The target is the archaeal adenylate kinase with UniProt accession Q9V1V9.

Target sequence: MSFVVIITGIPGVGKSTITRLALQRTKAKFKLINFGDLMFEEAVKAGLVNHRDEMRKLPLEIQRDLQMKVAKKISEMARQQPILLDTHATIKTPHGYLLGLPYEVIKTLNPNFIVIIEATPSEILGRRLRDLKRDRDVETEEQIQRHQDLNRAAAIAYAMHSNALIKIIENHEDKGLEEAVNELVEILDLAVKEYA

Starting antibody Fv, numbered sequentially along each chain: VH: QVQLVQSGAEVKKPGASVKVSCETSGYTFTNYGISWVRQAPGHGLEWMGWISAYNGNTNYAQKLQGRVTMTTDTSTSTAYMELRSLRSDDTAVYYCARDRFYYYGMDVWGQGTLVTVSS VL: DIQMTQSPSSVSASVGDRVTITCRASQGISSWLAWFQHKPGKAPKLLIYAASSLQSGVPSRFSGSGSGTDFTLTISSLQPEDFATYYCQQADSFPYTFGQGTRLEIK

Every structure and outcome described here comes from prediction, and no affinity has been measured.

The first variant is VH N31S/Y104W, in CDR-H1 and CDR-H3. The starting Fv has no reliable placement on the target, so neither old residue has contacts to describe. Predicted binding stays equally poor, and the start remains the running best.

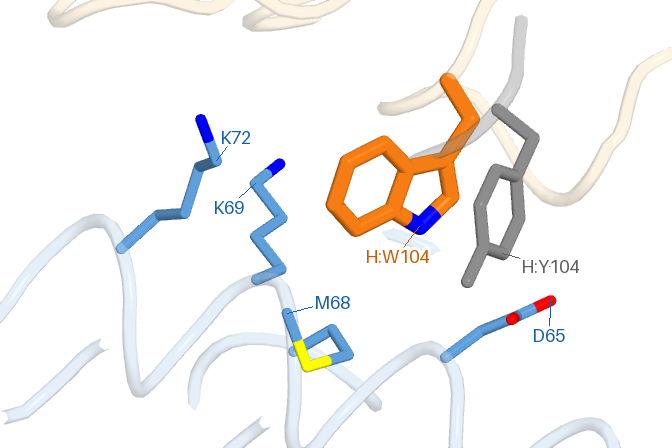
VH Y104W is shown with target D65, M68, K69 and K72, with the old side chain gray, the new one orange and the target's residues blue. Only one of the repeated predictions is pictured each time, with dashes for its possible hydrogen bonds; a bond that most other predictions lack is treated as absent in the text.

VH N31S is next paired with VL Y96R, which puts a positive charge in CDR-L3 of the unplaced Fv. Predicted affinity does not move, and the binding mode stays uncertain.

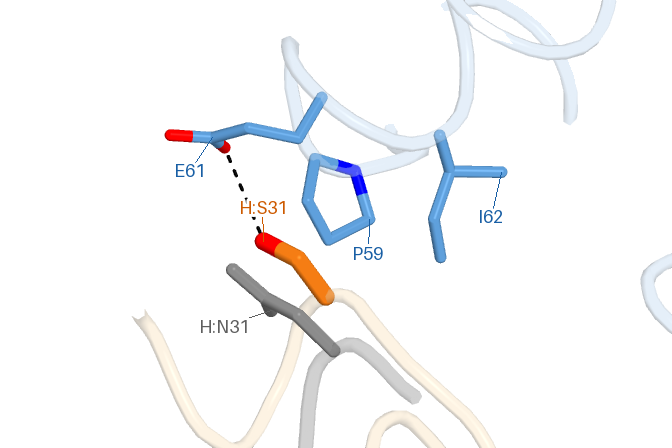
VH N31S is shown with target P59, E61 and I62.

Another variant combines VH N31S with VL F94W, enlarging a CDR-L3 aromatic whose contacts are likewise undefined. It is expected to bind as poorly as the start and still does not dock convincingly.

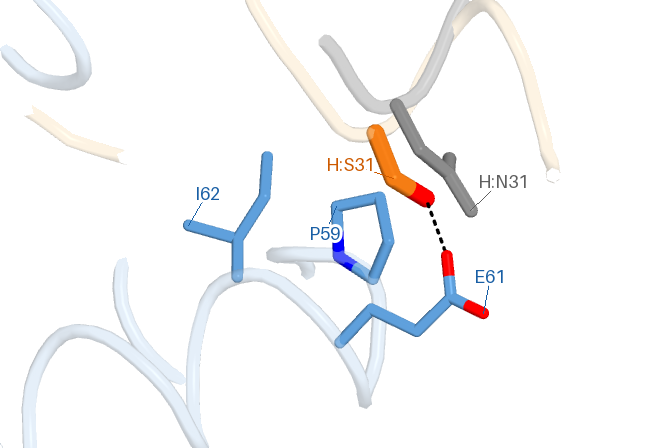
Target P59, E61 and I62 are drawn beside VH N31S.

VH N31S/G33Y keeps both mutations in CDR-H1, adding a ring where there was no side chain. The pair is computed to be neutral, again with no dependable interface to inspect.

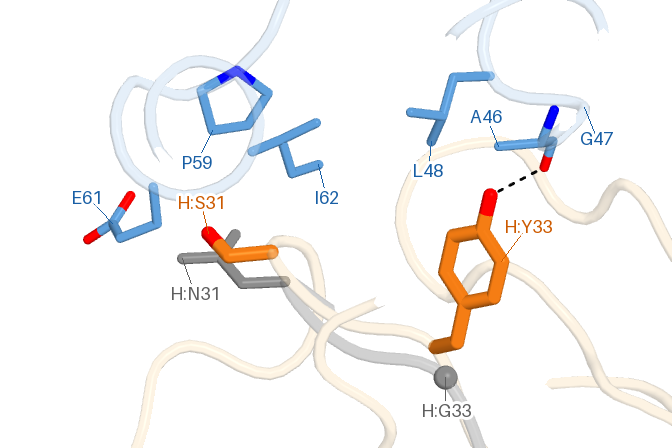
VH N31S/G33Y is shown with target A46, G47, L48, P59, E61 and I62.

Still on the starting design, VH N31S is joined by VL Y96W. Predicted affinity rises, and this becomes the running best. The Fv now settles on the target, with VH S31 grazing target P59, E61 and I62. Since the preceding variants also carry that serine, VL W96 probably makes the difference, which arginine there does not. It has no stable contact with the target, so it may act indirectly, perhaps by supporting neighboring loops.

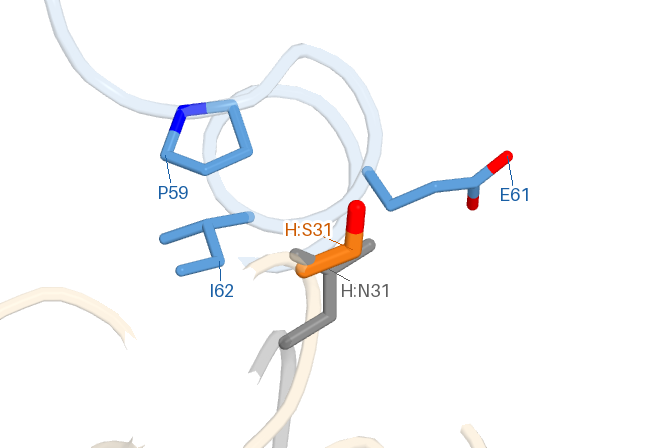
VH N31S appears alongside target P59, E61 and I62.

VH G33L/F101L/Y102F comes with the reversion VL W96Y. Beforehand, VH F101 lies against target A46, L48 and D65, while VH Y102 touches target D65, L66 and K69 and bonds to D65 through its backbone. The other two positions make no lasting contact.

The variant is expected to be a much stronger binder, and all four mutations are carried forward. VH L33 meets target L48 and I62, VH L101 sits against I62, D65 and L66, and VH F102 keeps the backbone bond. VH Y104 adds its own backbone bond to target D65, although CDR-H2 loses hydrogen bonds. The leucines plausibly suit this aliphatic patch, but no single mutation can be credited.

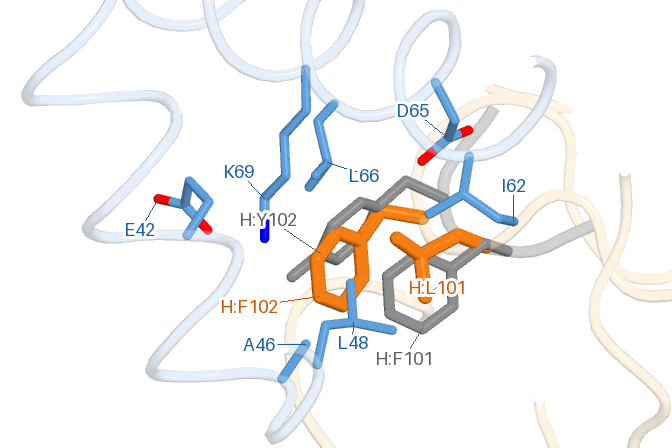
VH F101L/Y102F is shown with target E42, A46, L48, I62, D65, L66 and K69.

Next is VH S52T/N55S/F102Y with VL Y96W. In CDR-H2, VH S52 only brushes target P59, while VH F102 rests on target A46, L66 and K69. Neither VH N55 nor VL Y96 engages the target steadily.

The combination is computed to be favorable and becomes the running best. VH Y102 keeps the ring's contacts and hydrogen-bonds to the backbone of target E42 and A46, while VH T52 grazes target L48. The restored hydroxyl may contribute, but so may the return of VL W96.

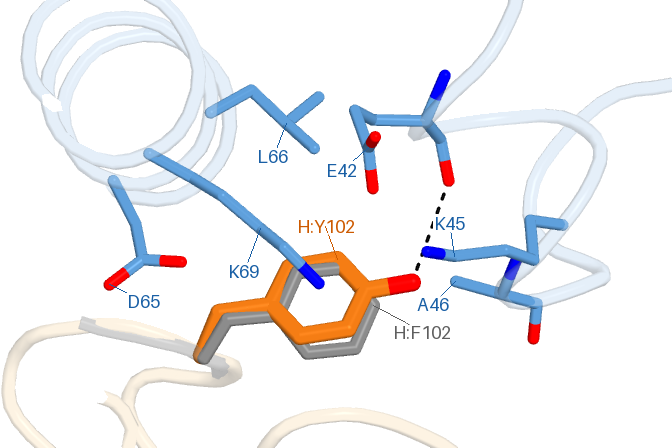
VH F102Y is shown with target E42, K45, A46, D65, L66 and K69.

VH N59K alone changes a CDR-H2 residue that lightly touches target A46. Predicted affinity is about the same, so the asparagine stays. The lysine also just reaches A46 and finds no acidic partner. Elsewhere, new CDR-H3 packing may offset losses that include the salt bridge from VL D92 to target K69.

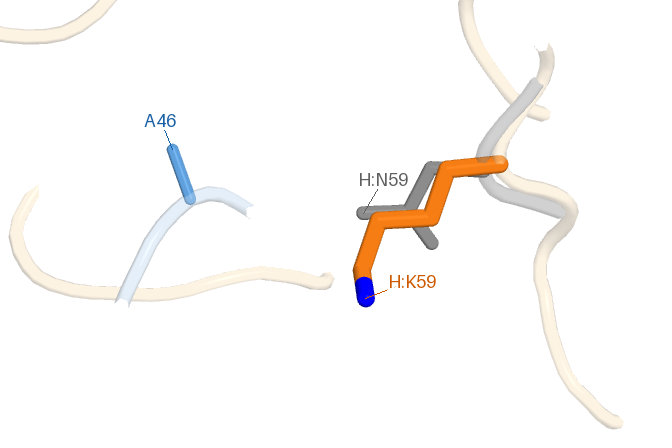
VH N59K is drawn beside target A46.

VH Y54F/N57R is then combined with VL A34N in CDR-L1. VH Y54 lies on target L58 and P59, VH N57 skims target L48, and VL A34 has no persistent contact.

This variant is predicted to bind better and takes over as the running best. VH F54 extends its packing to target I62. VH R57 lies along target L48 and V49, bonds to the L48 backbone and forms a salt bridge with E54. Arginine's long chain and charged tip seem well matched to a hydrophobic loop beside an acid, though its effect is not isolated. VL N34 stays out of the interface.

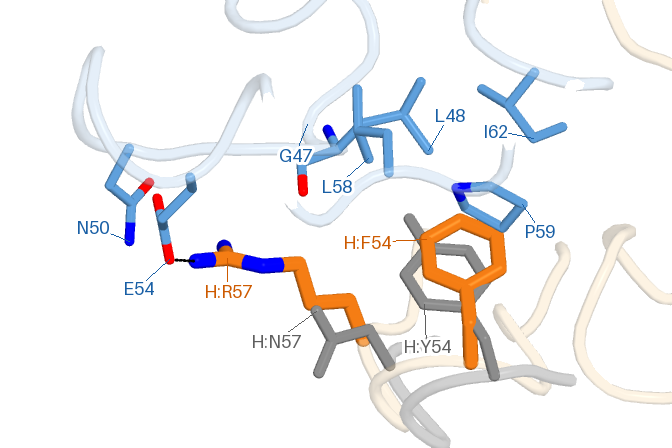
VH Y54F/N57R is shown with target G47, L48, N50, E54, L58, P59 and I62.

VH R57F/Y102F with VL W32D replaces that arginine, the tyrosine lying on target A46, L66 and K69, and a CDR-L1 tryptophan resting against target K69 and K72.

Predicted affinity falls sharply, and the variant is dropped. VH F57 hardly reaches target L48 and loses the arginine's polar bonds, whereas VH F102 largely preserves the tyrosine's contacts. VL D32 forms salt bridges with both lysines. The likely reading is that these charge pairs cannot make up for losing the arginine's network and the tryptophan's broad face together.

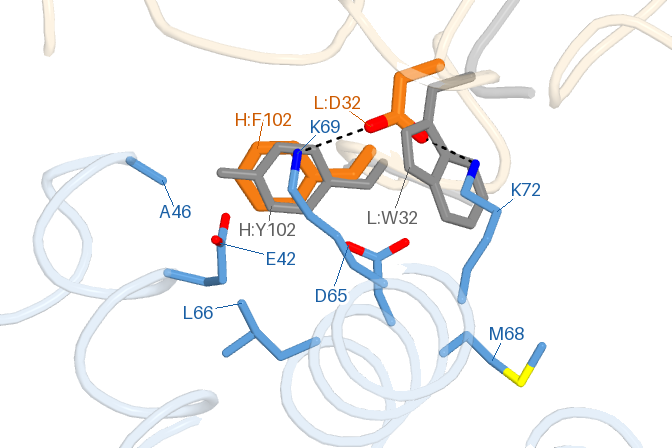
VH Y102F and VL W32D are shown with target E42, A46, D65, L66, M68, K69 and K72.

In VH L33F/A53P with VL N34A, only the leucine starts with a steady contact, on target I62. The result is expected to be a weaker binder and is not kept. VH F33 reaches target L48 as well as I62, but VH W50 loses its hold on L48, and VL D92 loses its salt bridge to target K69. The larger ring may crowd its neighbors, although the other mutations could share the blame.

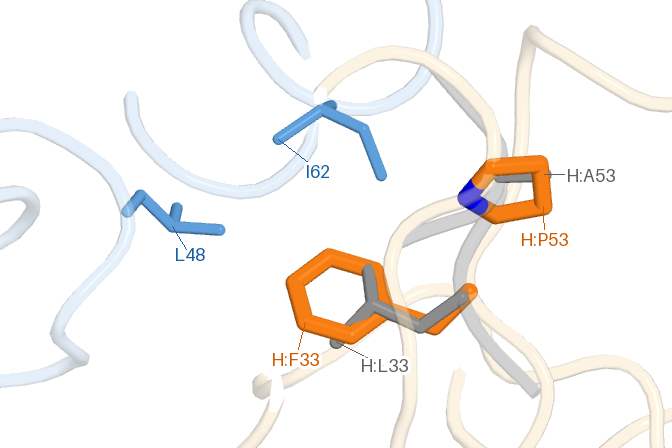
VH L33F/A53P is drawn with target L48 and I62.

VH S31T/A53P/Y104H is tried with VL A50D/S93T. VH S31 hydrogen-bonds to target E61 and the backbone of VH Y104 to target D65, while the other three have no regular partner.

Predicted affinity rises slightly, and all five mutations enter the running best. VH T31 now simply leans on target E61, and VH H104 only grazes D65. In CDR-L2, VL D50 forms a salt bridge with target K72, which also gains a hydrogen bond from VL S31. VH P53 and VL T93 make no stable contact. Engaging the lysine while retaining VL W32 may just outweigh the lost hydrogen bonds.

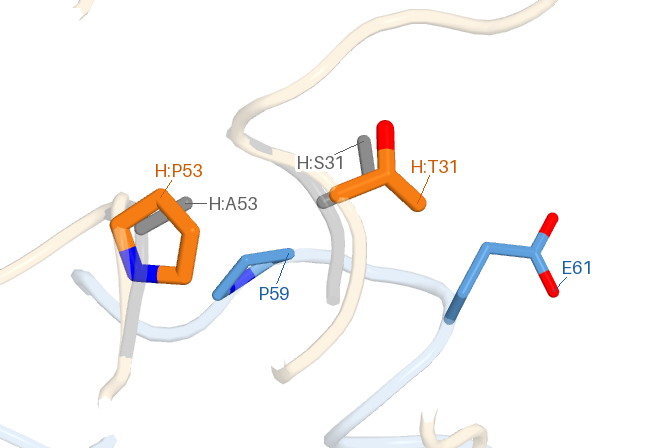
VH S31T/A53P is shown with target P59 and E61.

VH W50T/R57N/L101V shortens three side chains. VH W50 covers target G47 and L48, VH R57 spans target L48, V49 and E54, and VH L101 touches target D65 and L66.

This set is computed to be strongly unfavorable, so the running best stands. VH T50 loses touch with the target, and VH N57 keeps only the bond to the target L48 backbone. VH V101 adds contacts with target L48 and I62, but the Fv shifts and VH Y102 loses its backbone bond to D65. A weakened CDR-H2 grip is a plausible cause, though the valine cannot be cleared.

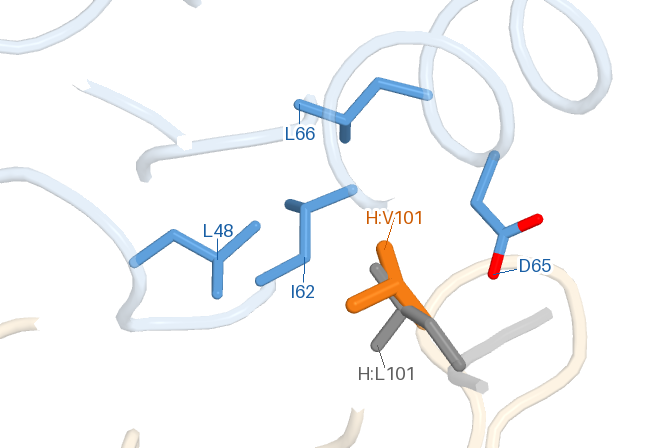
VH L101V is shown with target L48, I62, D65 and L66.

VL S31Y exchanges the CDR-L1 serine that hydrogen-bonds to target K72. The variant is predicted to bind slightly worse, and the serine is retained. Tyrosine only brushes the lysine, probably because its hydroxyl sits too far out to make the same bond.

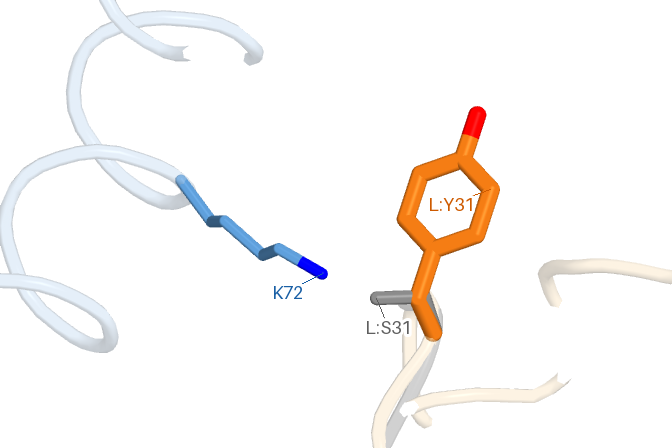
VL S31Y is drawn beside target K72.

VH H104E with VL N34A alters a histidine in glancing contact with target D65 and an asparagine outside the interface. Predicted affinity is essentially unchanged, and neither mutation is adopted. The glutamate is just as peripheral and the alanine makes no steady contact, which may explain the tolerance despite some lost packing elsewhere.

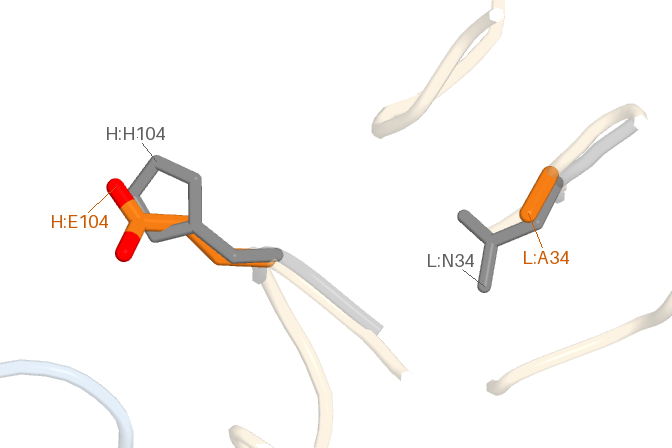
VH H104E and VL N34A are shown, with no target residue close enough to draw.

The overall best carries VH N31T/G33L/S52T/A53P/Y54F/N55S/N57R/F101L/Y104H and VL A34N/A50D/S93T/Y96W. Its interface is modelled with confidence, and it is expected to be a far stronger binder than the start.

Its sequence is: VH: QVQLVQSGAEVKKPGASVKVSCETSGYTFTTYLISWVRQAPGHGLEWMGWITPFSGRTNYAQKLQGRVTMTTDTSTSTAYMELRSLRSDDTAVYYCARDRLYYHGMDVWGQGTLVTVSS VL: DIQMTQSPSSVSASVGDRVTITCRASQGISSWLNWFQHKPGKAPKLLIYDASSLQSGVPSRFSGSGSGTDFTLTISSLQPEDFATYYCQQADTFPWTFGQGTRLEIK

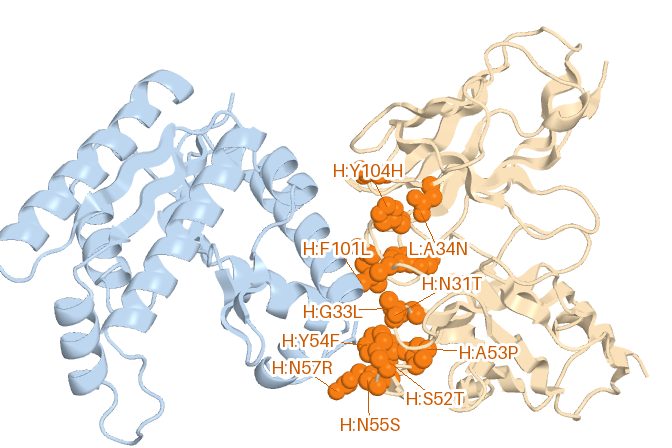
The whole complex is shown with the target pale blue, the binder pale orange and the side chains that differ from the start as orange spheres.

The predictions favor a binder that covers the target's hydrophobic L48, L58, P59, I62 and L66, using leucines at VH 33 and 101 and aromatics at VH 50 and 54. They favor arginine at VH 57 to join target L48 and V49 with E54. VH Y102 and Y103 lay their rings on the target helix while their backbones bond to D65. Along that helix, target K69 and K72 are best met by the face of VL W32, flanked by acids at VL 50 and 92 and a small hydrogen-bonding residue at VL 31. Tryptophan at VL 96 appears to help indirectly.

The predictions argue mildly against tyrosine at VL 31. On the evidence of combined mutations only, they also argue against shrinking VH W50, replacing VH R57, enlarging VH L33 to phenylalanine, or trading the packing of VL W32 for a charge.